The site on this YjbQ family protein posed a mixed chemical problem: charged side chains, which are costly to remove from water, lay among nonpolar ones across helices, strands and loops. A nanobody (VHH) had to accommodate both. Every structure and binding outcome described here was computed, and none was measured.

Target sequence: MIELSVRTPSRRAAVDITRDIEDVVHNSGVSEGICVVYVPHTTAGITINEHADPSVIHDIMNALVKLTAGMEWTHLEGNSDAHFLCSVVGSSITVPIHQGKLSLGTWQGIFFMEFDGPRQRRVFVQISESVRT

Starting nanobody: AVQLQASGGGFVQPGGSLRLSCAASGFTFSDDDMNWFRQAPGKEREFVSEIDFVEDKGYYADSVKGRFTISRDNSKNTVYLQMNSLRAEDTATYYCAKMKWWSVVGLSDFYWGQGTQVTVSS

Here is the predicted structure of the unmutated complex.
Amino acid sequence: MIELSVRTPSRRAAVDITRDIEDVVHNSGVSEGICVVYVPHTTAGITINEHADPSVIHDIMNALVKLTAGMEWTHLEGNSDAHFLCSVVGSSITVPIHQGKLSLGTWQGIFFMEFDGPRQRRVFVQISESVRT
Amino acid sequence: AVQLQASGGGFVQPGGSLRLSCAASGFTFSDDDMNWFRQAPGKEREFVSEIDFVEDKGYYADSVKGRFTISRDNSKNTVYLQMNSLRAEDTATYYCAKMKWWSVVGLSDFYWGQGTQVTVSS
């Protein structure tokens, strides 16, 4: 399992980590398999969406933030909105590896979704080989 | 065009107070988070505070928690930073900022205002 560090610049941000994950897969030497990306945090998540046009993830983040409006939170630290958004977005993604590359569609990027930054965050990358090609 | 104009800096004694203002234009102010960063000589620009657009809730770097308060007035398109109990280490140029997009690679993904100098010295 490979550990990556992601520095997030503000309380909320979608950090495009696609190239970092591509580098891990390339350096693994695995030609056929799966890549699991896991975020071991309760106030940040991970998703795959369009990264070619920044307006897409911009609209998604605005919509996510608006989901937190008007909620009555009881958590004493005051970051329940970040915990909620972590649960909505999810903590892991899985991408097939084919011919030594992530099987991402043309427009797909991997976004680390920060909801309670700025922070230095950890990301785990687990690669498993196929039993057969 | 996005424009951010920070003001209200100055000289102050340790323990004193200042209030910074940032007038904003060129975007829908009520739909965006607003930020303050600061940069001391010879150091990298660092996060100070952010205010969200949903509930106007402020978030702070650990070094300023309990001393600084961020607020906004959507009718004036203005964000404020109230700085109390100032210390020598708060001496810096303060910048207001807005993220261009939620998708970021680094600090070049912000719109920056012109800075305002805060100097804390006896």
């Amino acid at each position: 399992m490979i550990e990556l560090s992601v520095r997030t610049p503000s309380r909320r941000a979608a950090v495009d980590i696609t190239r970092d994950i591509e580098d891990v897969v390339h350096n693994s030497g695995v030609s056929e398999g799966i890549c699991v990306v896991y975020v071991p945090h309760t106030t940040a998540g991970i998703t795959i969406n369009e990264h070619a046009d920044p307006s897409v993830i911009h609209d998604i983040m605005n919509a996510l933030v608006k989901l937190t409006a008007g909620m009555e939170w009881t958590h004493l630290e005051g970051n329940s909105d970040a915990h909620f958004l972590c649960s909505v977005v999810g903590s892991s993604i899985t991408v097939p590896i084919h011919q030594g590359k992530l099987s991402l569609g043309t427009w797909q990027g991997i976004f680390f979704m920060e909801f309670d930054g700025p922070r230095q965050r950890r990301v785990f990358v687990q690669i498993s080989e196929s039993v057969r090609t | 065009a996005v424009q951010l104009q920070a003001s209200g800096g100055g000289f102050v004694q340790p323990g004193g107070s200042l209030r910074l203002s940032c007038a904003a234009s060129g975007f829908t102010f009520s739909d965006d988070d607003m930020n303050w960063f600061r940069q001391a000589p010879g150091k990298e620009r660092e996060f100070v505070s952010e205010i969200d657009f949903v509930e106007d809730k402020g978030y702070y770097a650990d070094s300023v928690k309990g001393r600084f308060t961020i607020s906004r007035d959507n009718s004036k398109n203005t964000v404020y930073l109230q700085m109390n109990s100032l210390r020598a280490e708060d001496t810096a140029t303060y910048y207001c900022a807005k993220m261009k997009w939620w998708s970021v690679v680094g600090l070049s993904d912000f719109y920056w205002g012109q800075g305002t100098q805060v100097t804390v010295s006896s």

Numbering is sequential along each chain and follows no antibody scheme. Each design was made from, and compared with, the best one so far, called the baseline.

## Design 1

Nanobody tryptophan 101 was changed to tyrosine and phenylalanine 110 to glutamine, both in CDR3. Trp101 had rested against target Pro54, Ser55 and His58, and Phe110 against Pro9. The pair was predicted to impair binding. No reliable complex emerged, possibly because both changes removed nonpolar surface.

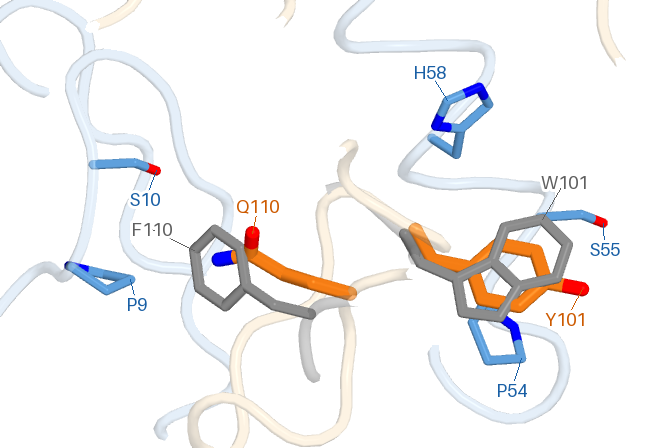
Tryptophan 101 to tyrosine and phenylalanine 110 to glutamine near target Pro9, Pro54 and His58, with old side chains gray, new ones orange and target residues blue. In every panel, a dashed line is a polar contact in that particular model; the text counts only contacts that most of the models share.

## Design 2

Aspartate 32 was changed to tyrosine in CDR1 and valine 104 to alanine in CDR3. Asp32 had grazed target His58, while Val104 had contacted Pro9 and Val15 and shared a backbone hydrogen bond with Ala14. This design was predicted to bind worse and could not be placed with confidence. Either lost valine packing or added tyrosine bulk could have been responsible.

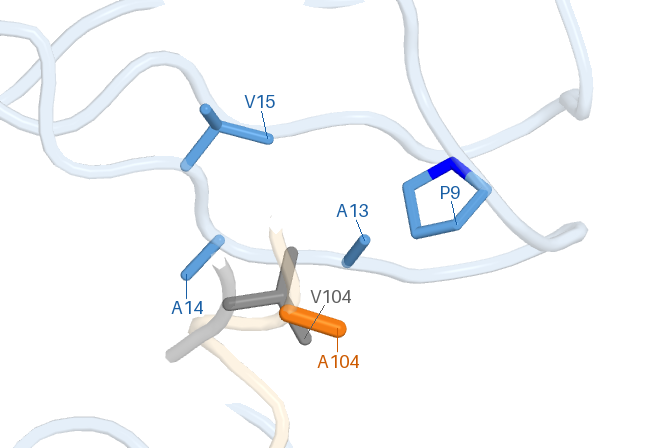
Valine 104 to alanine beside target Pro9, Ala14 and Val15.

## Design 3

In CDR2, aspartate 56, which had no persistent target contact, was changed to serine. The change was predicted to improve binding and entered the baseline. Ser56 also lacked a partner, but nanobody Glu55 now met target Ala69, Met99 met Ala13, and Tyr59 hydrogen-bonded to Asp81. The benefit was presumably indirect, perhaps from reduced repulsion within an acidic loop.

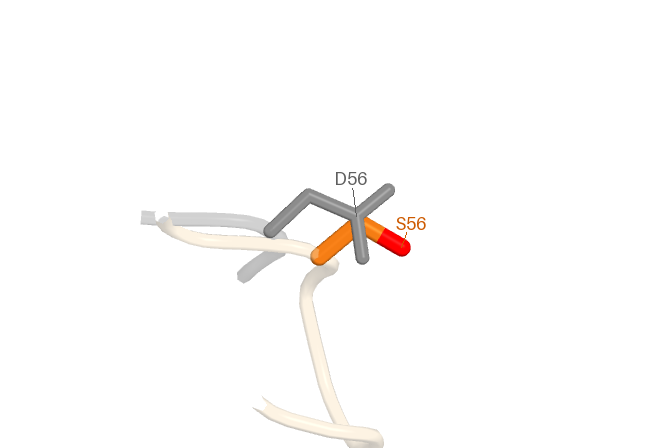
Aspartate 56 to serine, with no target residue near enough to draw.

## Design 4

Lysine 57 was changed to glutamine in CDR2, together with tryptophan 101 to lysine. Lys57 had hydrogen-bonded to the backbone of target Gly78, and Trp101 had covered Pro54, Ser55 and His58. The changes were expected to reduce affinity sharply. No dependable pose was found, again suggesting a role for the broad indole ring, although neither design replaced it alone.

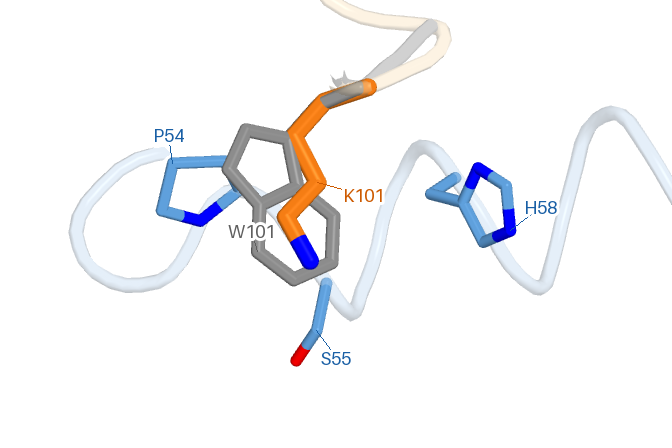
Tryptophan 101 to lysine beside target Pro54, Ser55 and His58.

## Design 5

This design changed aspartate 33 to glutamate in CDR1 and valine 105 to serine in CDR3. Asp33 had only brushed target Arg12, and Val105 had no lasting contact. Together the changes were predicted to stabilize the complex, and both were kept.

Glu33 formed a salt bridge with Arg12, plausibly through its longer reach, while nanobody Asp52 lost its own. Ser105 remained unengaged. Nanobody Glu50 traded a hydrogen bond to the target Arg11 backbone for a salt bridge with that residue, Tyr59 gained hydrogen bonds to target Asp116, and Lys57 lost its bond to Gly78.

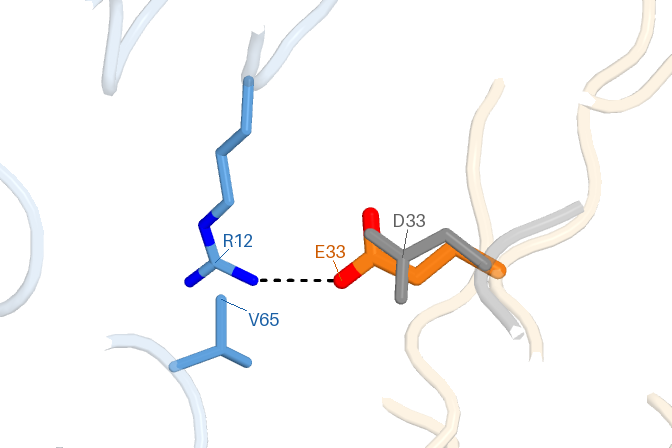
Aspartate 33 to glutamate near target Arg12 and Val65.

## Design 6

Leucine 107 was changed to histidine and phenylalanine 110 to valine. Both CDR3 residues had touched target Pro9, Leu107 only lightly. The nanobody was predicted to bind far worse, and its position became uncertain. Aromatic rings stack well on proline, so losing Phe110 was a plausible cause, though the more polar histidine may have contributed.

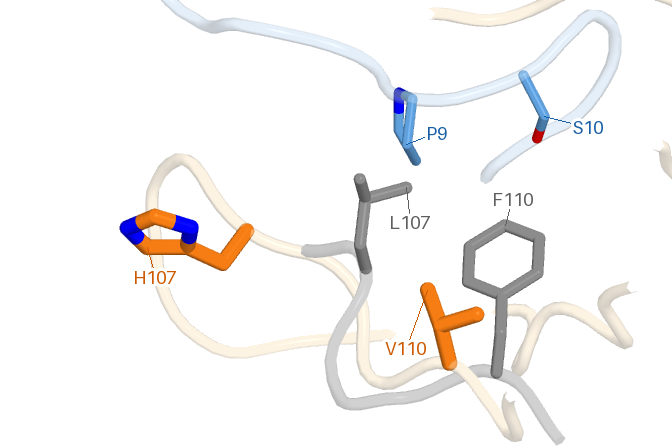
Leucine 107 to histidine and phenylalanine 110 to valine beside target Pro9 and Ser10.

## Design 7

Valine 54 was changed to glutamate in CDR2 and tryptophan 102 to glutamine in CDR3. Val54 had lain against target Lys66 and Ala69. Trp102 had packed against Arg12, His58 and Met61, with a hydrogen bond to Asn62 and bonds from its backbone to Ala14 and His58. The pair was predicted to destabilize the complex severely, and no convincing arrangement remained. Glutamine probably could not replace such extensive packing, but its effect was inseparable from that of the new charge.

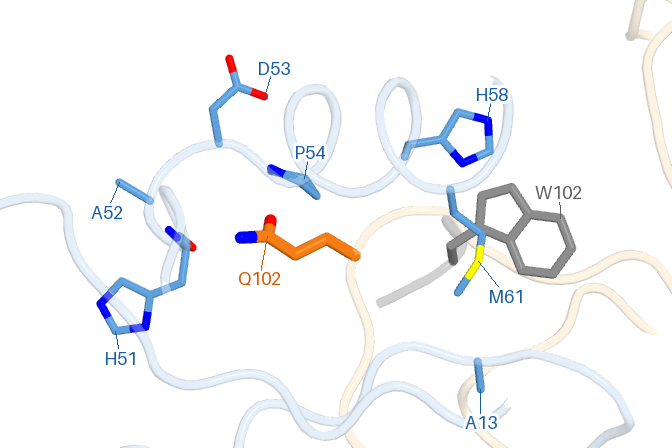
Tryptophan 102 to glutamine, overlaid on the baseline pose, near target Ala13, His58 and Met61.

## Design 8

The changes were tyrosine 59 to alanine in CDR2 and serine 103 to methionine in CDR3. Tyr59 had contacted target Arg11 and hydrogen-bonded to Asp116 and Gly117, whereas Ser103 had scarcely reached Ala14, Pro54, Ile57 and Phe111. This combination was predicted to impair binding greatly.

Met103 packed against target His51, Pro54, Ile57 and Phe111, but Ala59 retained only Arg11. That arginine gained a salt bridge with nanobody Asp52 and a bond to the Lys57 backbone, while coming close to the lysine's like charge. The repulsion and the lost tyrosine contacts may have outweighed any benefit from methionine.

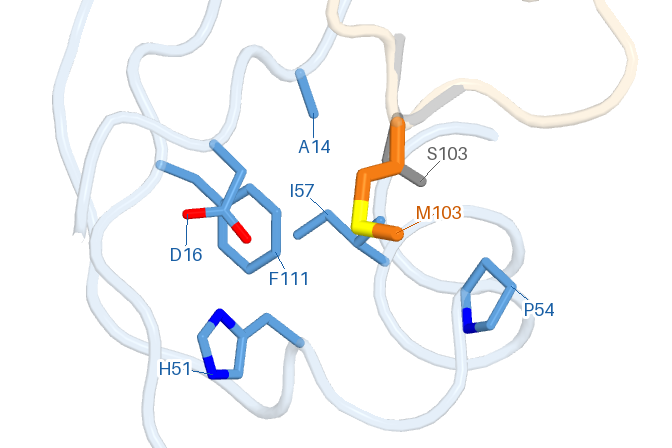
Serine 103 to methionine among target His51, Pro54, Ile57 and Phe111.

## Design 9

Within CDR3, serine 103 was changed to isoleucine and glycine 106 to serine. Ser103 had skimmed the nonpolar patch around target Ile57, and Gly106 had no regular partner. The changes were expected to enhance affinity, making this the new baseline.

Ile103 settled against target Pro54, Ile57 and Phe111, while Ser106 made no stable contact. Burial of that patch was the likelier explanation, though it was not isolated. Nanobody Glu50 returned from its salt bridge to the Arg11 backbone, and Tyr59 exchanged its bonds to target Asp116 for one to Asp81.

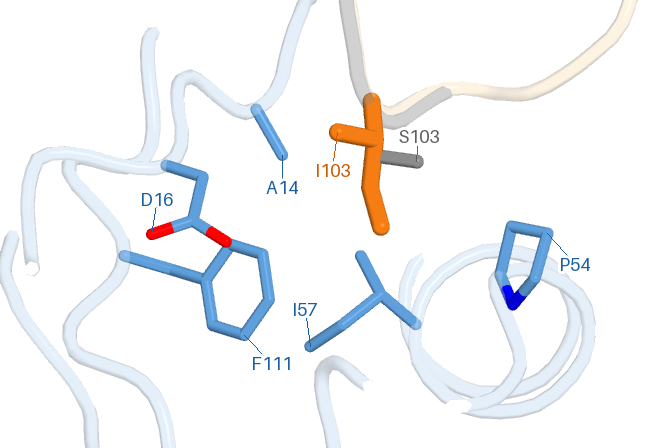
Serine 103 to isoleucine among target Pro54, Ile57 and Phe111.

## Design 10

Glutamate 33 was changed to leucine and, in CDR2, phenylalanine 53 to tyrosine. Glu33 had paired with target Arg12, and Phe53 had lain along the helix at Asn62, Val65 and Lys66. The resulting design was predicted to bind much worse.

Leu33 hardly reached Arg12, which paired with nanobody Asp52 instead. Tyr53 hydrogen-bonded to Asn62 and kept Val65 but lost Lys66. Nanobody Trp102 gained contact with Val65 and lost its backbone bond to His58. A nonpolar group near arginine, or a hydroxyl that shifted the helix contacts, could have been costly.

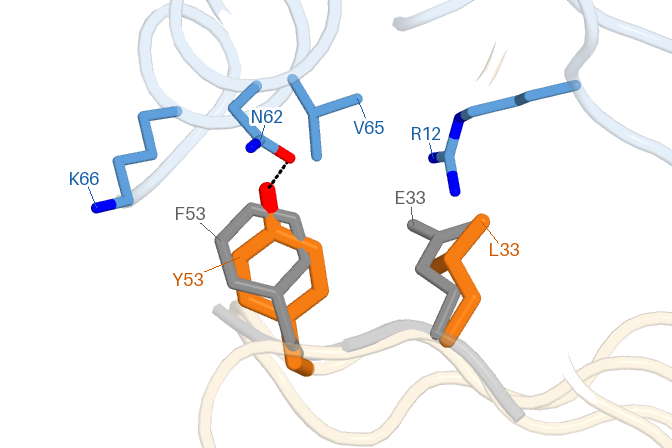
Glutamate 33 to leucine and phenylalanine 53 to tyrosine near target Arg12, Asn62, Val65 and Lys66.

## Design 11

A single change, glutamate 33 to glutamine, neutralized the partner of target Arg12. It was predicted to leave binding about the same, and the baseline kept glutamate. Gln33 had no consistent contact, but nanobody Asp52 took over the salt bridge, which may have compensated. Nanobody Tyr59 leaned on Arg12 and released Asp81, while Met99 met target Ala13.

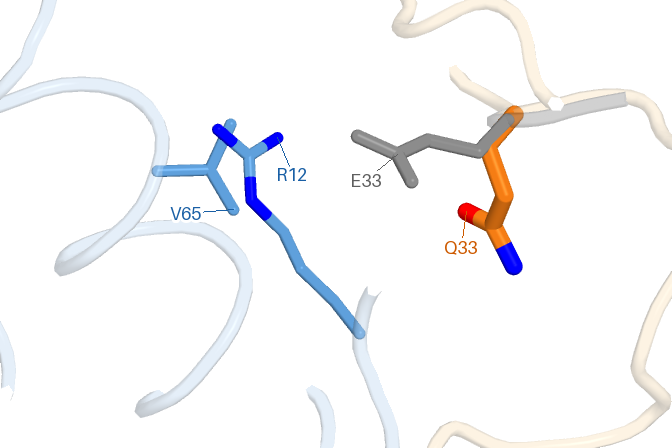
Glutamate 33 to glutamine near target Arg12 and Val65.

## Design 12

Phenylalanine 110, which had rested on target Pro9, was changed to aspartate. This alone was expected to reduce affinity drastically. The nanobody had no well-defined placement, consistent with a small, charged side chain being unable to replace a ring against proline.

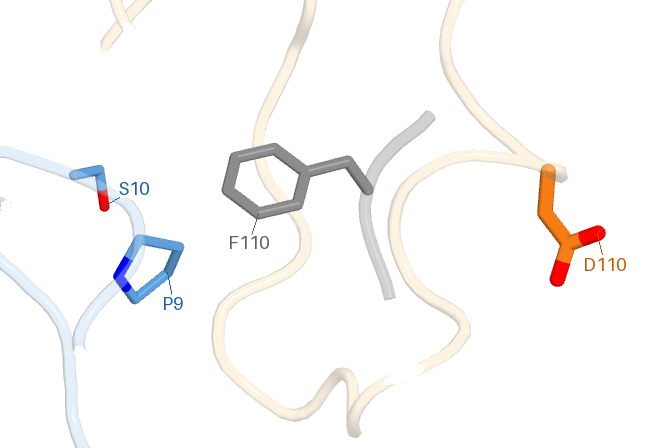
Phenylalanine 110 to aspartate, overlaid on the baseline pose, beside target Pro9 and Ser10.

## Design 13

Tyrosine 59 was changed to tryptophan. The tyrosine had lain against target Arg11 and hydrogen-bonded to Arg12 and Asp81. The larger ring was predicted to impair binding. Trp59 contacted Arg11 and Asp116 and bonded to the Gly117 backbone, but both tyrosine hydrogen bonds disappeared, as did the bond from nanobody Glu50 to Arg11. A phenol apparently suited this polar network better.

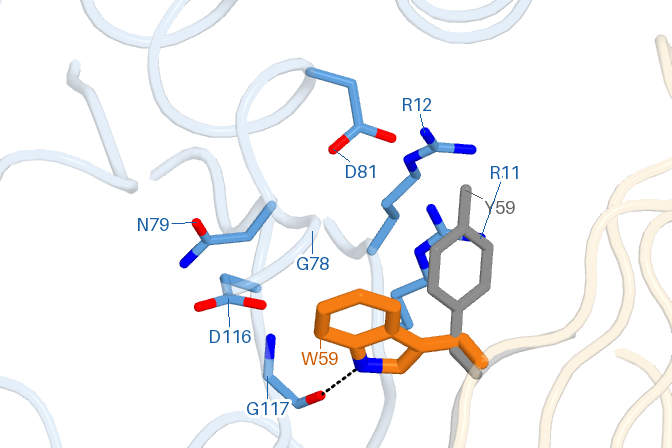
Tyrosine 59 to tryptophan among target Arg11, Arg12, Asp81, Asp116 and Gly117.

## Design 14

Asparagine 35 was changed to serine in CDR1, along with isoleucine 103 to arginine. Asn35 had made glancing contact with target Ser10, and Ile103 had covered Pro54, Ile57 and Phe111. These changes were predicted to destabilize the complex markedly.

Arg103 bonded to the target His51 backbone and kept Pro54 and Phe111 but lost Ile57, while Ser35 had no steady partner. Nanobody Phe47 and Val54 lost packing with target Ser10 and Val65, respectively, and Tyr59 lost its bond to Asp81. Placing a charge on a nonpolar patch was a likely penalty, although Ser35 may also have mattered.

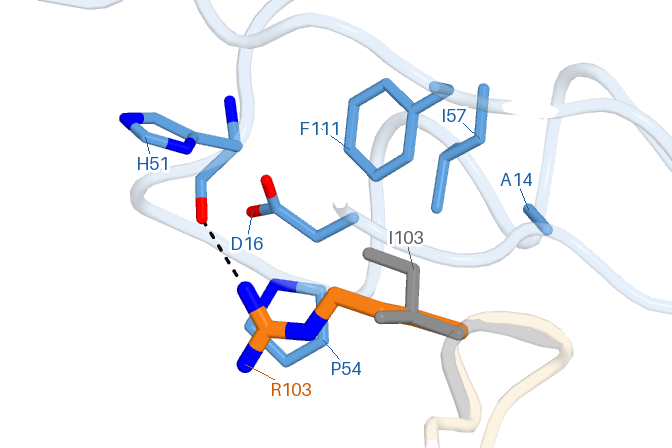
Isoleucine 103 to arginine among target His51, Pro54, Ile57 and Phe111.

## Design 15

Isoleucine 103, on the same patch, was changed to tryptophan. The nanobody was predicted to bind worse. Trp103 kept the isoleucine's partners and added target Asp16 and His51, so the contacts alone did not explain the result. The ring may have crowded the patch or shielded its polar rim from water.

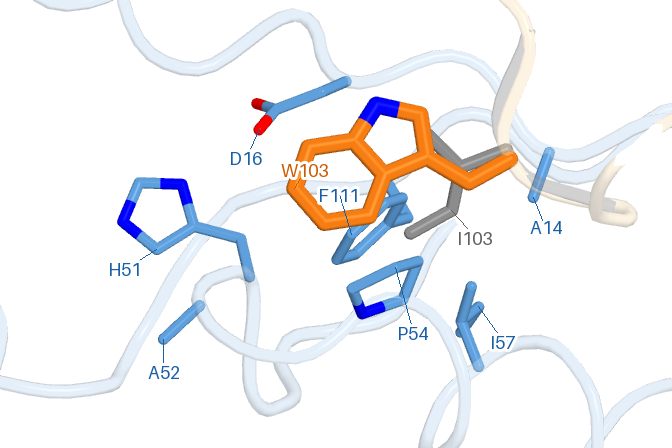
Isoleucine 103 to tryptophan among target Asp16, His51, Pro54, Ile57 and Phe111.

## Design 16

Phenylalanine 53, which had spanned target Asn62, Val65 and Lys66, was changed to tryptophan. The change was expected to reduce affinity. Trp53 retained only Asn62, suggesting that the bulkier ring could not lie along the helix in the same way.

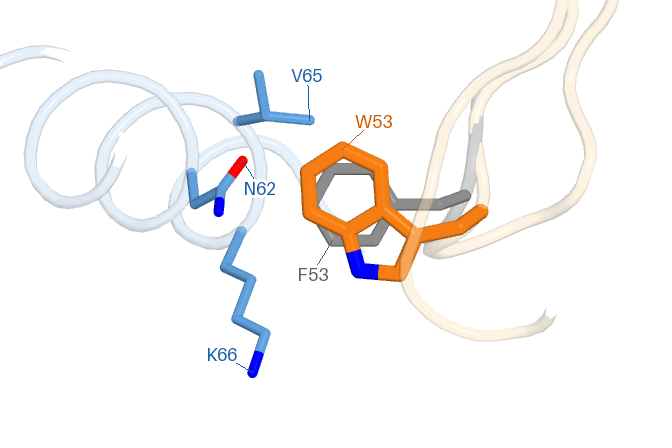
Phenylalanine 53 to tryptophan beside target Asn62, Val65 and Lys66.

## The final design

Design 9 was the best overall and was predicted to bind far better than the starting nanobody, with a confidently modelled interface. It carried aspartate 33 to glutamate, aspartate 56 to serine, serine 103 to isoleucine, valine 105 to serine and glycine 106 to serine.

Final sequence: AVQLQASGGGFVQPGGSLRLSCAASGFTFSDDEMNWFRQAPGKEREFVSEIDFVESKGYYADSVKGRFTISRDNSKNTVYLQMNSLRAEDTATYYCAKMKWWIVSSLSDFYWGQGTQVTVSS

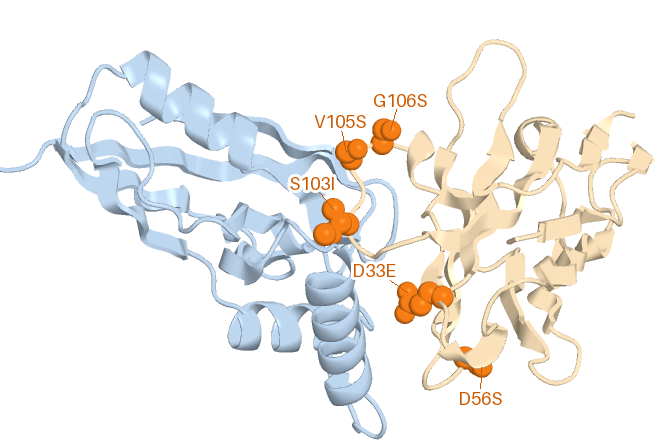
The final complex, with the target pale blue, the nanobody pale orange and side chains differing from the start as orange spheres.

The predictions favored a largely nonpolar CDR3 face: Trp101 and Trp102 against the target helix around His58, Ile103 on Pro54, Ile57 and Phe111, and Val104 and Phe110 on Pro9, with backbone hydrogen bonds to Ala14. Positions 101, 102 and 104 were changed only alongside others, so their individual importance was less certain. In CDR2, the predictions preferred Phe53 along the helix near target Val65 and Tyr59 among Arg11, Arg12 and Asp81. Acidic nanobody residues met the arginines, with Glu50 at Arg11 and either Glu33 or Asp52 at Arg12, while serine was preferred to aspartate at position 56.

The predictions disfavored designs that shrank the aromatic contacts, put charge on the nonpolar patches, or placed tryptophan at positions 53, 59 or 103, where fit appeared to matter more than size.